# Mutating a nanobody against a nucleotidyltransferase domain

The target is a polymerase beta nucleotidyltransferase domain-containing protein from the Parcubacteria group, possibly just one domain of it. The site spans helices, strands and loops, mixing charged side chains with hydrophobic ones.

Target sequence: MITNEQKNKIAEIAKRHKLALVVLFGSQATGHTHRRSDVDIGYVADKEIDYRENYEISMEMARIFKNPDVELVNIYNVAPDFKKQIADTGIVLYDGNESVFDLFKIHANRIYMETKSLRDYRLTYIKSFLQRYAQ

Starting nanobody: QVKLQQSGGGLVQPGGSLRLSCAASESLENFFLMGWYRQAPGNQRELVATIGFFGGINYADSVKGRFTISRDNAKNTVYLQMNNLEPGDTAVYYCNLRRQSPSGGSEDYWGQGTQVTVSS

Backbone model:
Amino acid sequence: MITNEQKNKIAEIAKRHKLALVVLFGSQATGHTHRRSDVDIGYVADKEIDYRENYEISMEMARIFKNPDVELVNIYNVAPDFKKQIADTGIVLYDGNESVFDLFKIHANRIYMETKSLRDYRLTYIKSFLQRYAQ
Amino acid sequence: QVKLQQSGGGLVQPGGSLRLSCAASESLENFFLMGWYRQAPGNQRELVATIGFFGGINYADSVKGRFTISRDNAKNTVYLQMNNLEPGDTAVYYCNLRRQSPSGGSEDYWGQGTQVTVSS
């Protein structure tokens, strides 16, 4: 459960680093956690976030969640099926103009549908390969 | 293949203005980050300004209040309006457009570069 105090701190971080959207995803978003589960944080930014800034943000988030295992991910850079999973199950922690996540969901669904033929071809190839060698 | 054609630039006196353009061969709606970078001789390439997917804008501190990034989706063009130019703004300016790869990750496209020279 994310408190209002935690959300306020996350909003401060997002504004300072020019993040347009911050979402919680993965096991923490779905409630299927194990001991020492990572905190998976997705972002959309109005600038490039290099590896040093990514680390700085993850450390600030680790202090808020009191969990050293924070992973910070640019969710525009993830594969289409993963992007759609985040869109379907993610919990918004910060949204810069209250509409960025809705637009992200539209974008994620569009990319998922546009890439469907590639995923279907890949599945067909894997099935053919497995049938050939699964004698 | 995305092609970026840069135009504008040149020689200008301090206090002057220039407008840089970067025309893309496809819709700007295909890109999640668009921007301008610059590189002076002997220096690393540095950020100048960016526009995020949903229109949020970021400027480097050194150009805030003097430069304005914008886009025209009908023309598939990104602009950098540079006002009150200083000798320190002398550099080669590059546009960058970034989009999602269909298989995941990102694809970067860079313009050819445009020289801006500010001298008295």

All structures and binding outcomes here are computed, not measured. Numbering is sequential along each chain, rather than following an antibody scheme.

Each round mutates the working design, the best nanobody so far, and is compared with it. Mutated positions always belong to the binder, mostly in its binding loops, CDR1 to CDR3.

## Round 1: F to Y at position 32, S to G at position 101

F32 in CDR1 rests against the target's Y76 and N77, while S101 in CDR3 has no lasting contact. With both mutations applied, predicted binding is enhanced, and this becomes the working design.

Y32 keeps those contacts and adds a hydrogen bond to N77. Nearby, binder F54 reaches target H107 and binder Q100 meets N77. The added hydroxyl plausibly helps, though G101 may contribute too.

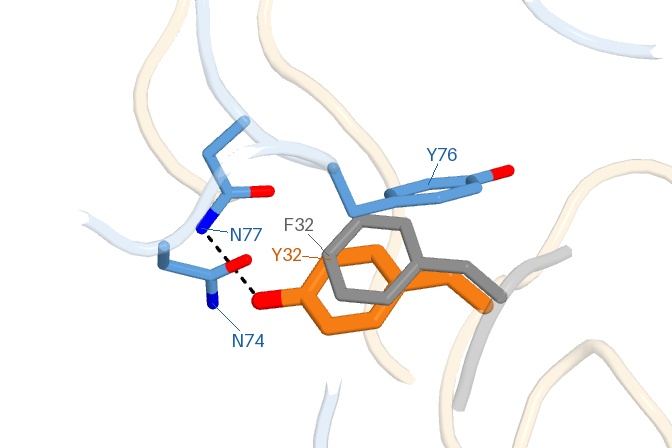
F to Y at position 32 beside target N74, Y76 and N77, with the old side chain gray, the new one orange and the target blue. The close-ups each come from a single predicted structure, whose polar contacts are dashed; the description keeps to bonds found in a majority of the models.

## Round 2: Y to R at position 32, G to S at position 105

Y32 touches target Y76 and N77, and G105 in CDR3 bonds to N77 backbone to backbone. This variant is a drop, predicted to bind far worse.

It cannot be placed reliably on the target. Losing the aromatic ring or restricting the glycine's backbone could each be responsible.

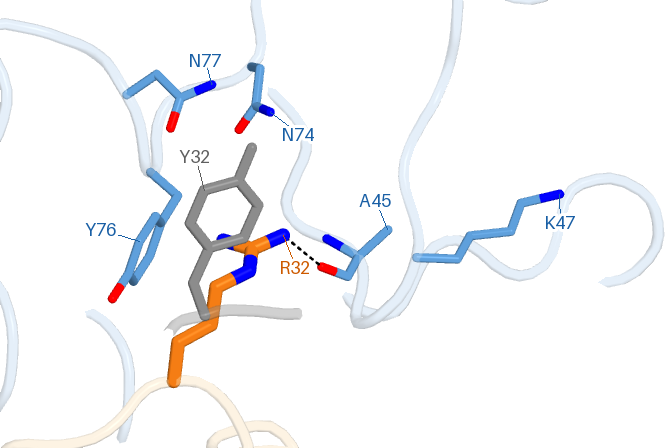
Y to R at position 32, with target K47, Y76 and N77.

## Round 3: L to N at position 33, S to L at position 106

L33 in CDR1 leans on target K47 and E48, while S106 in CDR3 grazes N77. The pair is flagged as probably far looser than the working design and is discarded.

No dependable binding geometry emerges. Polar asparagine may suit the carbon stems of those target side chains poorly, but L106 could also be at fault.

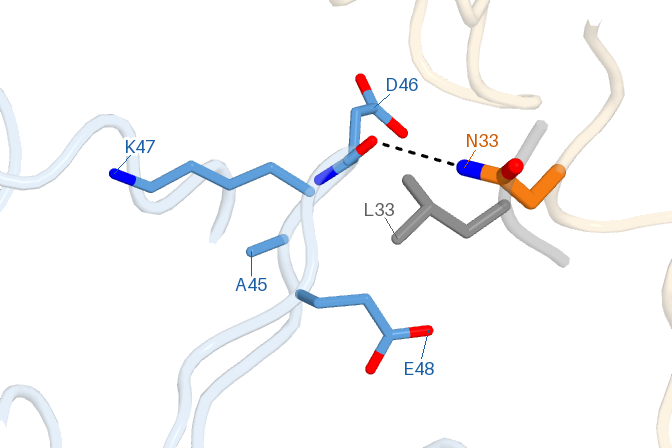
L to N at position 33, with target D46, K47 and E48.

## Round 4: R to K at position 98

R98 in CDR3 forms a salt bridge with target E48. With lysine there, binding is presumably maintained, and the working design keeps R98.

K98 makes the same bridge, although binder F54 loses touch with H107. Either positive side chain appears to serve.

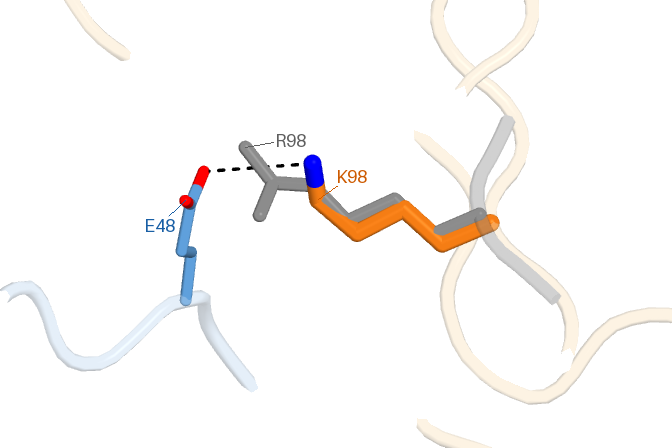
R to K at position 98, with target E48.

## Round 5: G to S at position 52, I to T at position 57

Both CDR2 residues only brush target D46. This variant is a keeper, predicted to bind better, and becomes the working design.

S52 sits against D46 and hydrogen bonds to it, while T57 lightly touches K18 and D46. Binder F53 loses contact with Y76 and H107, and F54 with H107. A small hydroxyl suits a carboxylate, a likely benefit, though the two mutations share the result.

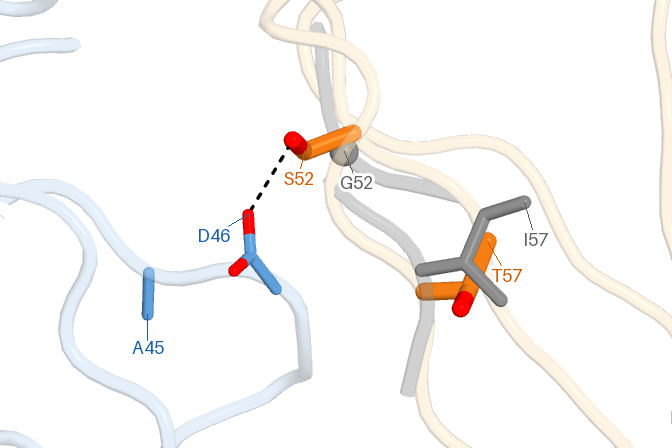
G to S at position 52 and I to T at position 57, with target A45 and D46.

## Round 6: Y to L at position 32, S to Q at position 52

Y32 hydrogen bonds to target N77, and S52 to D46. The combination is flagged as probably far looser and is set aside.

Its placement is too uncertain to read contacts. Leucine lacks tyrosine's hydroxyl, and glutamine may be too long for serine's space.

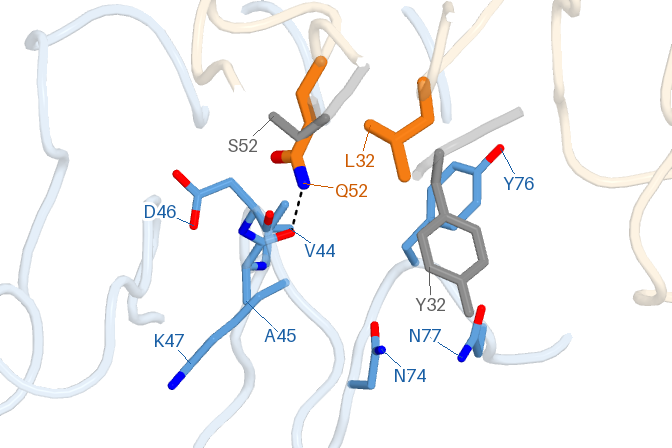
Y to L at position 32 and S to Q at position 52, with target D46, Y76 and N77.

## Round 7: G to T at position 104

G104 in CDR3 skims target N77, V78 and A79. With threonine there, binding is presumably reduced, so glycine stays.

T104 still grazes N77 and A79, and binder F53 regains H107. The contacts don't explain the loss; the loop may need glycine's flexibility.

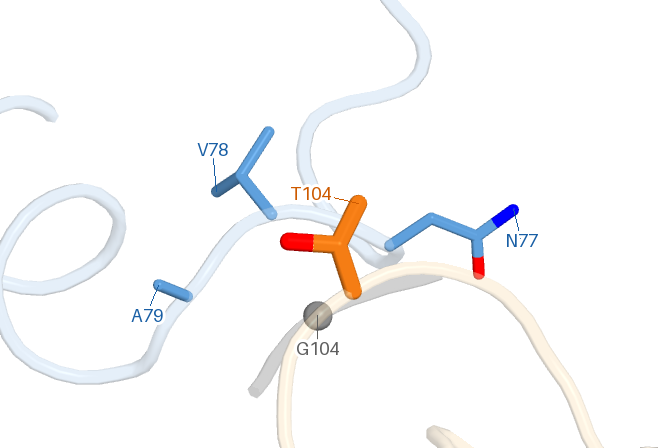
G to T at position 104, with target N77, V78 and A79.

## Round 8: R to S at position 98, G to R at position 105

R98 pairs with target E48, and G105 bonds to N77's backbone. The prediction is no gain, no loss, leaving the working design unchanged.

Neither new residue holds a steady contact, and binder Q100 loses its bond to V78. Y32 leaves N77 and hydrogen bonds to N74 and the backbone of A45, while F53 meets H107. These gains may compensate, suggesting the salt bridge is not essential.

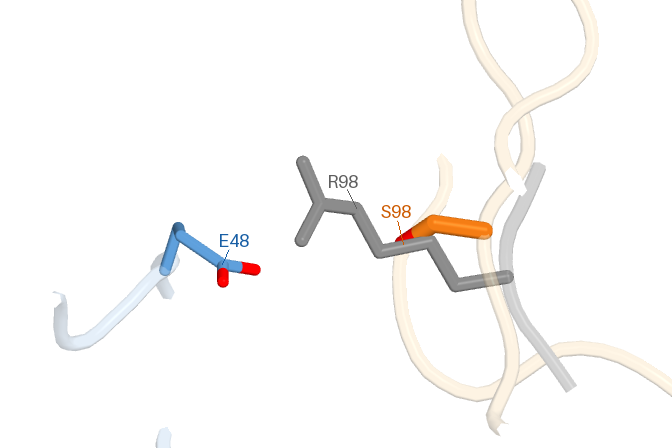
R to S at position 98, with target E48.

## Round 9: S to G at position 52, T to A at position 57

S52 hydrogen bonds to target D46, and T57 lies loosely by K18 and D46. The pair is flagged as probably looser and is not kept.

G52 merely brushes A45 and D46, and A57 brushes K18, though binder F53 gains H107. Losing the D46 bond is the likeliest cost, but both hydroxyls disappear together.

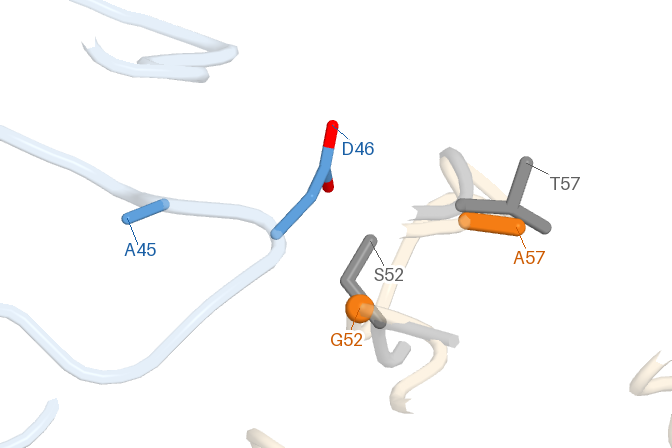
S to G at position 52 and T to A at position 57, with target A45 and D46.

## Round 10: F to M at position 54, Q to R at position 100

F54 in CDR2 nestles against target V44, Y76, V100 and L103. Q100 in CDR3 hydrogen bonds to K83 and the backbone of V78. With both replaced, predicted binding is sharply reduced, and neither mutation is kept.

The complex has no trustworthy arrangement. Arginine could repel K83, and methionine may fill the hydrophobic patch less well than a ring.

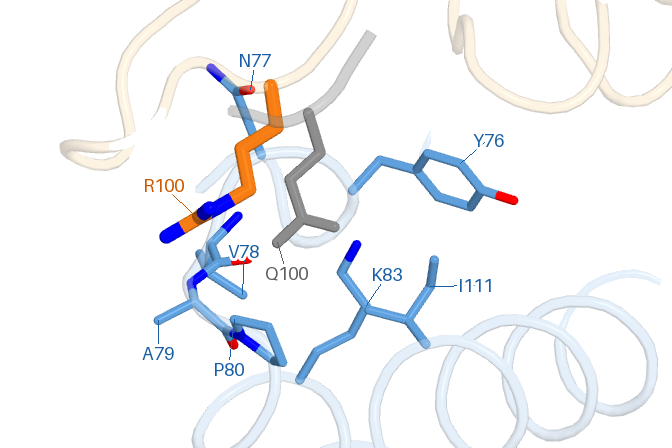
Q to R at position 100, with target V78, K83 and I111.

## Round 11: F to Y at position 31, G to A at position 56

F31 in CDR1 grazes target Y76, and G56 in CDR2 grazes D46. This variant is a drop, expected to bind far worse.

No reliable placement is found, which such faint contacts don't explain. One possibility is that the CDR2 turn depends on glycine.

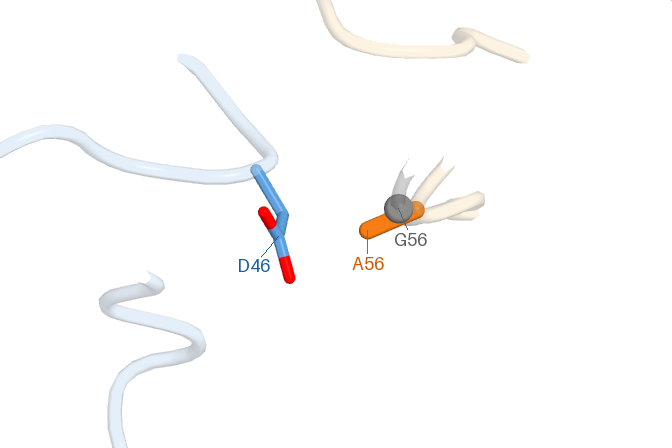
G to A at position 56, with target D46.

## Round 12: Q to D at position 100

Q100 hydrogen bonds to target K83 and the backbone of V78. This mutation is flagged as probably far tighter and joins the working design.

D100 forms a salt bridge with K83, hydrogen bonds to H107 and presses against Y76. Binder F53 now meets L103 and G105 adds a bond to N77, while Y32 fits less closely against N77. This mutation alone earns the credit, probably because a short acid complements both lysine and histidine.

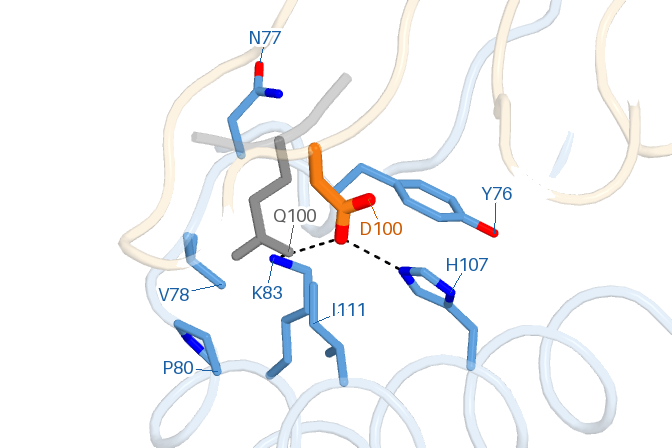
Q to D at position 100, with target Y76, K83 and H107.

## Round 13: T to M at position 50, S to H at position 103

T50 in CDR2 hydrogen bonds to the backbone of target D46, and S103 in CDR3 skims A79 and P80. With both applied, binding is presumably reduced, so the working design stands.

M50 lies against K47 without that bond. H103 extends faintly to L118 and R122, and binder G105 loses its added bond to N77. Loose contacts apparently fail to replace hydrogen bonds.

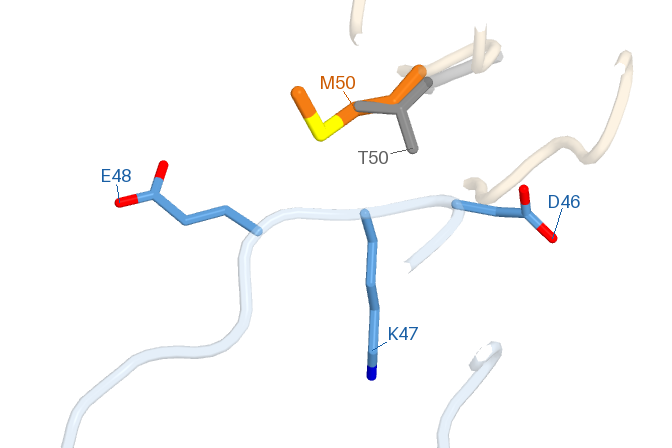
T to M at position 50, with target D46, K47 and E48.

## Round 14: G to D at position 101, G to A at position 104

G101 brushes target I111, and G104 runs lightly along N77 to P80. This variant is a drop, predicted to bind far worse.

The nanobody shifts, and neither new residue keeps a steady contact. Binder Y32 trades its N77 bond for A45 and N74, and L33 gains E48, but F53 leaves L103 and D100 loosens against K83. Removing the glycines may reshape CDR3.

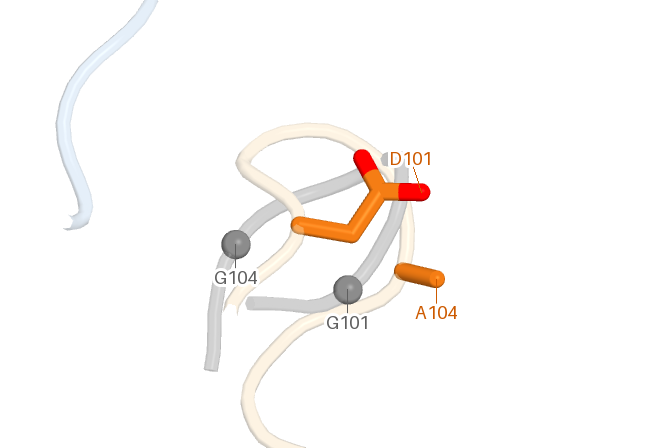
G to D at position 101 and G to A at position 104, with the old binder laid onto the new pose and no target residue close enough to draw.

## Round 15: G to Y at position 56, G to H at position 104

G56 lies just within reach of target D46, and G104 of N77 to P80. The pair is flagged as probably far looser and is rejected.

There is no credible docked structure. Rings may crowd or distort these loops, consistent with the earlier replacements of either glycine.

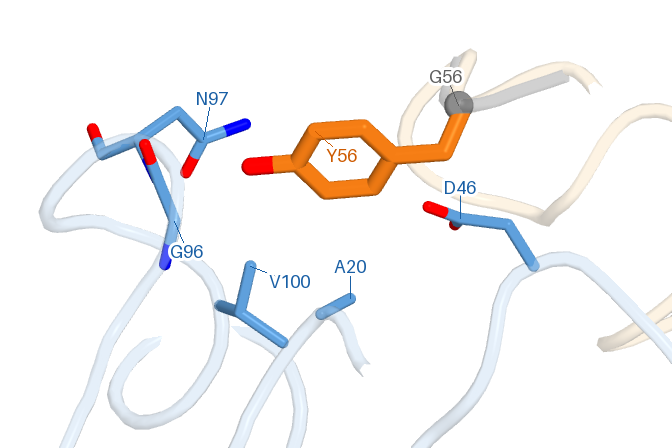
G to Y at position 56, laid onto the earlier design's pose, with target D46, N97 and V100.

## Round 16: S to K at position 52

S52 sits against target D46 and hydrogen bonds to it. With lysine there, predicted binding is greatly reduced, so serine stays.

The variant finds no convincing fit despite offering D46 an opposite charge. As with glutamine, length is the probable obstacle, and target K47 may add repulsion.

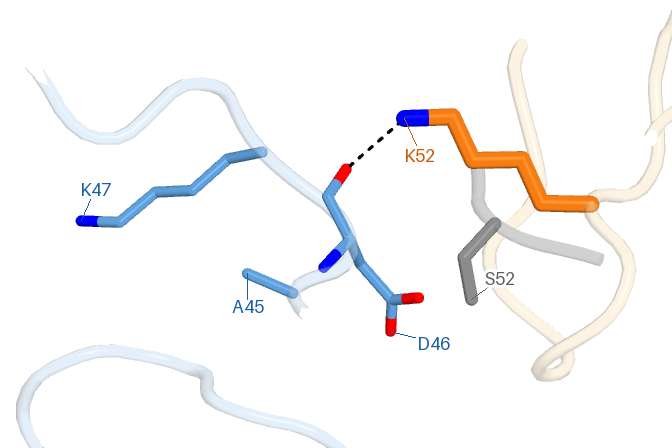
S to K at position 52, with target A45, D46 and K47.

## Round 17: T to K at position 57, D to S at position 108

T57 now has a backbone hydrogen bond with target K18, while D108 in CDR3 has no lasting contact. The prediction is no gain, no loss, and neither mutation is adopted.

K57 only grazes K18 and D46, S108 stays uninvolved, and binder F53 leaves L103. Both positions seem tolerant.

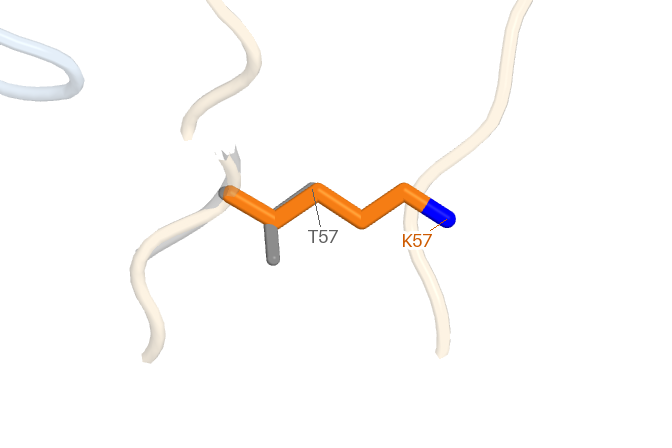
T to K at position 57, with no target residue close enough to draw.

## The final design

The best design comes from round 12 and carries Y32, S52, T57, D100 and G101. It is predicted to bind far better than the start, with a confidently modelled interface.

Final nanobody: QVKLQQSGGGLVQPGGSLRLSCAASESLENFYLMGWYRQAPGNQRELVATISFFGGTNYADSVKGRFTISRDNAKNTVYLQMNNLEPGDTAVYYCNLRRDGPSGGSEDYWGQGTQVTVSS

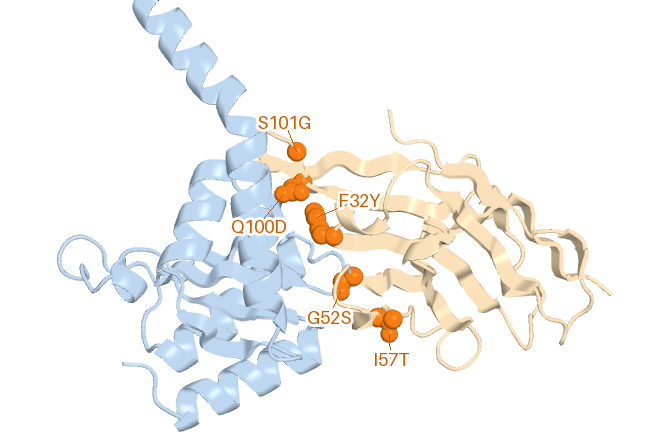
The final complex, target pale blue and binder pale orange, with side chains that differ from the start as orange spheres.

## What this target wants

The predictions most clearly favor a short acid at binder position 100, facing target K83 and H107. They also favor small hydroxyl side chains at 50 and 52 for target D46, and tyrosine at 32 for Y76 and N77. Binder F53 and F54 cover the hydrophobic patch around target L103, and L33 rests on K47, though none is tested alone. Positions 57, 98 and 108 look more forgiving.

The predictions argue against long side chains at 52 and against replacing glycine at 104. Replacing glycine at 56 or 101, or placing a positive charge at 100, also looks risky, although that evidence comes only from paired mutations.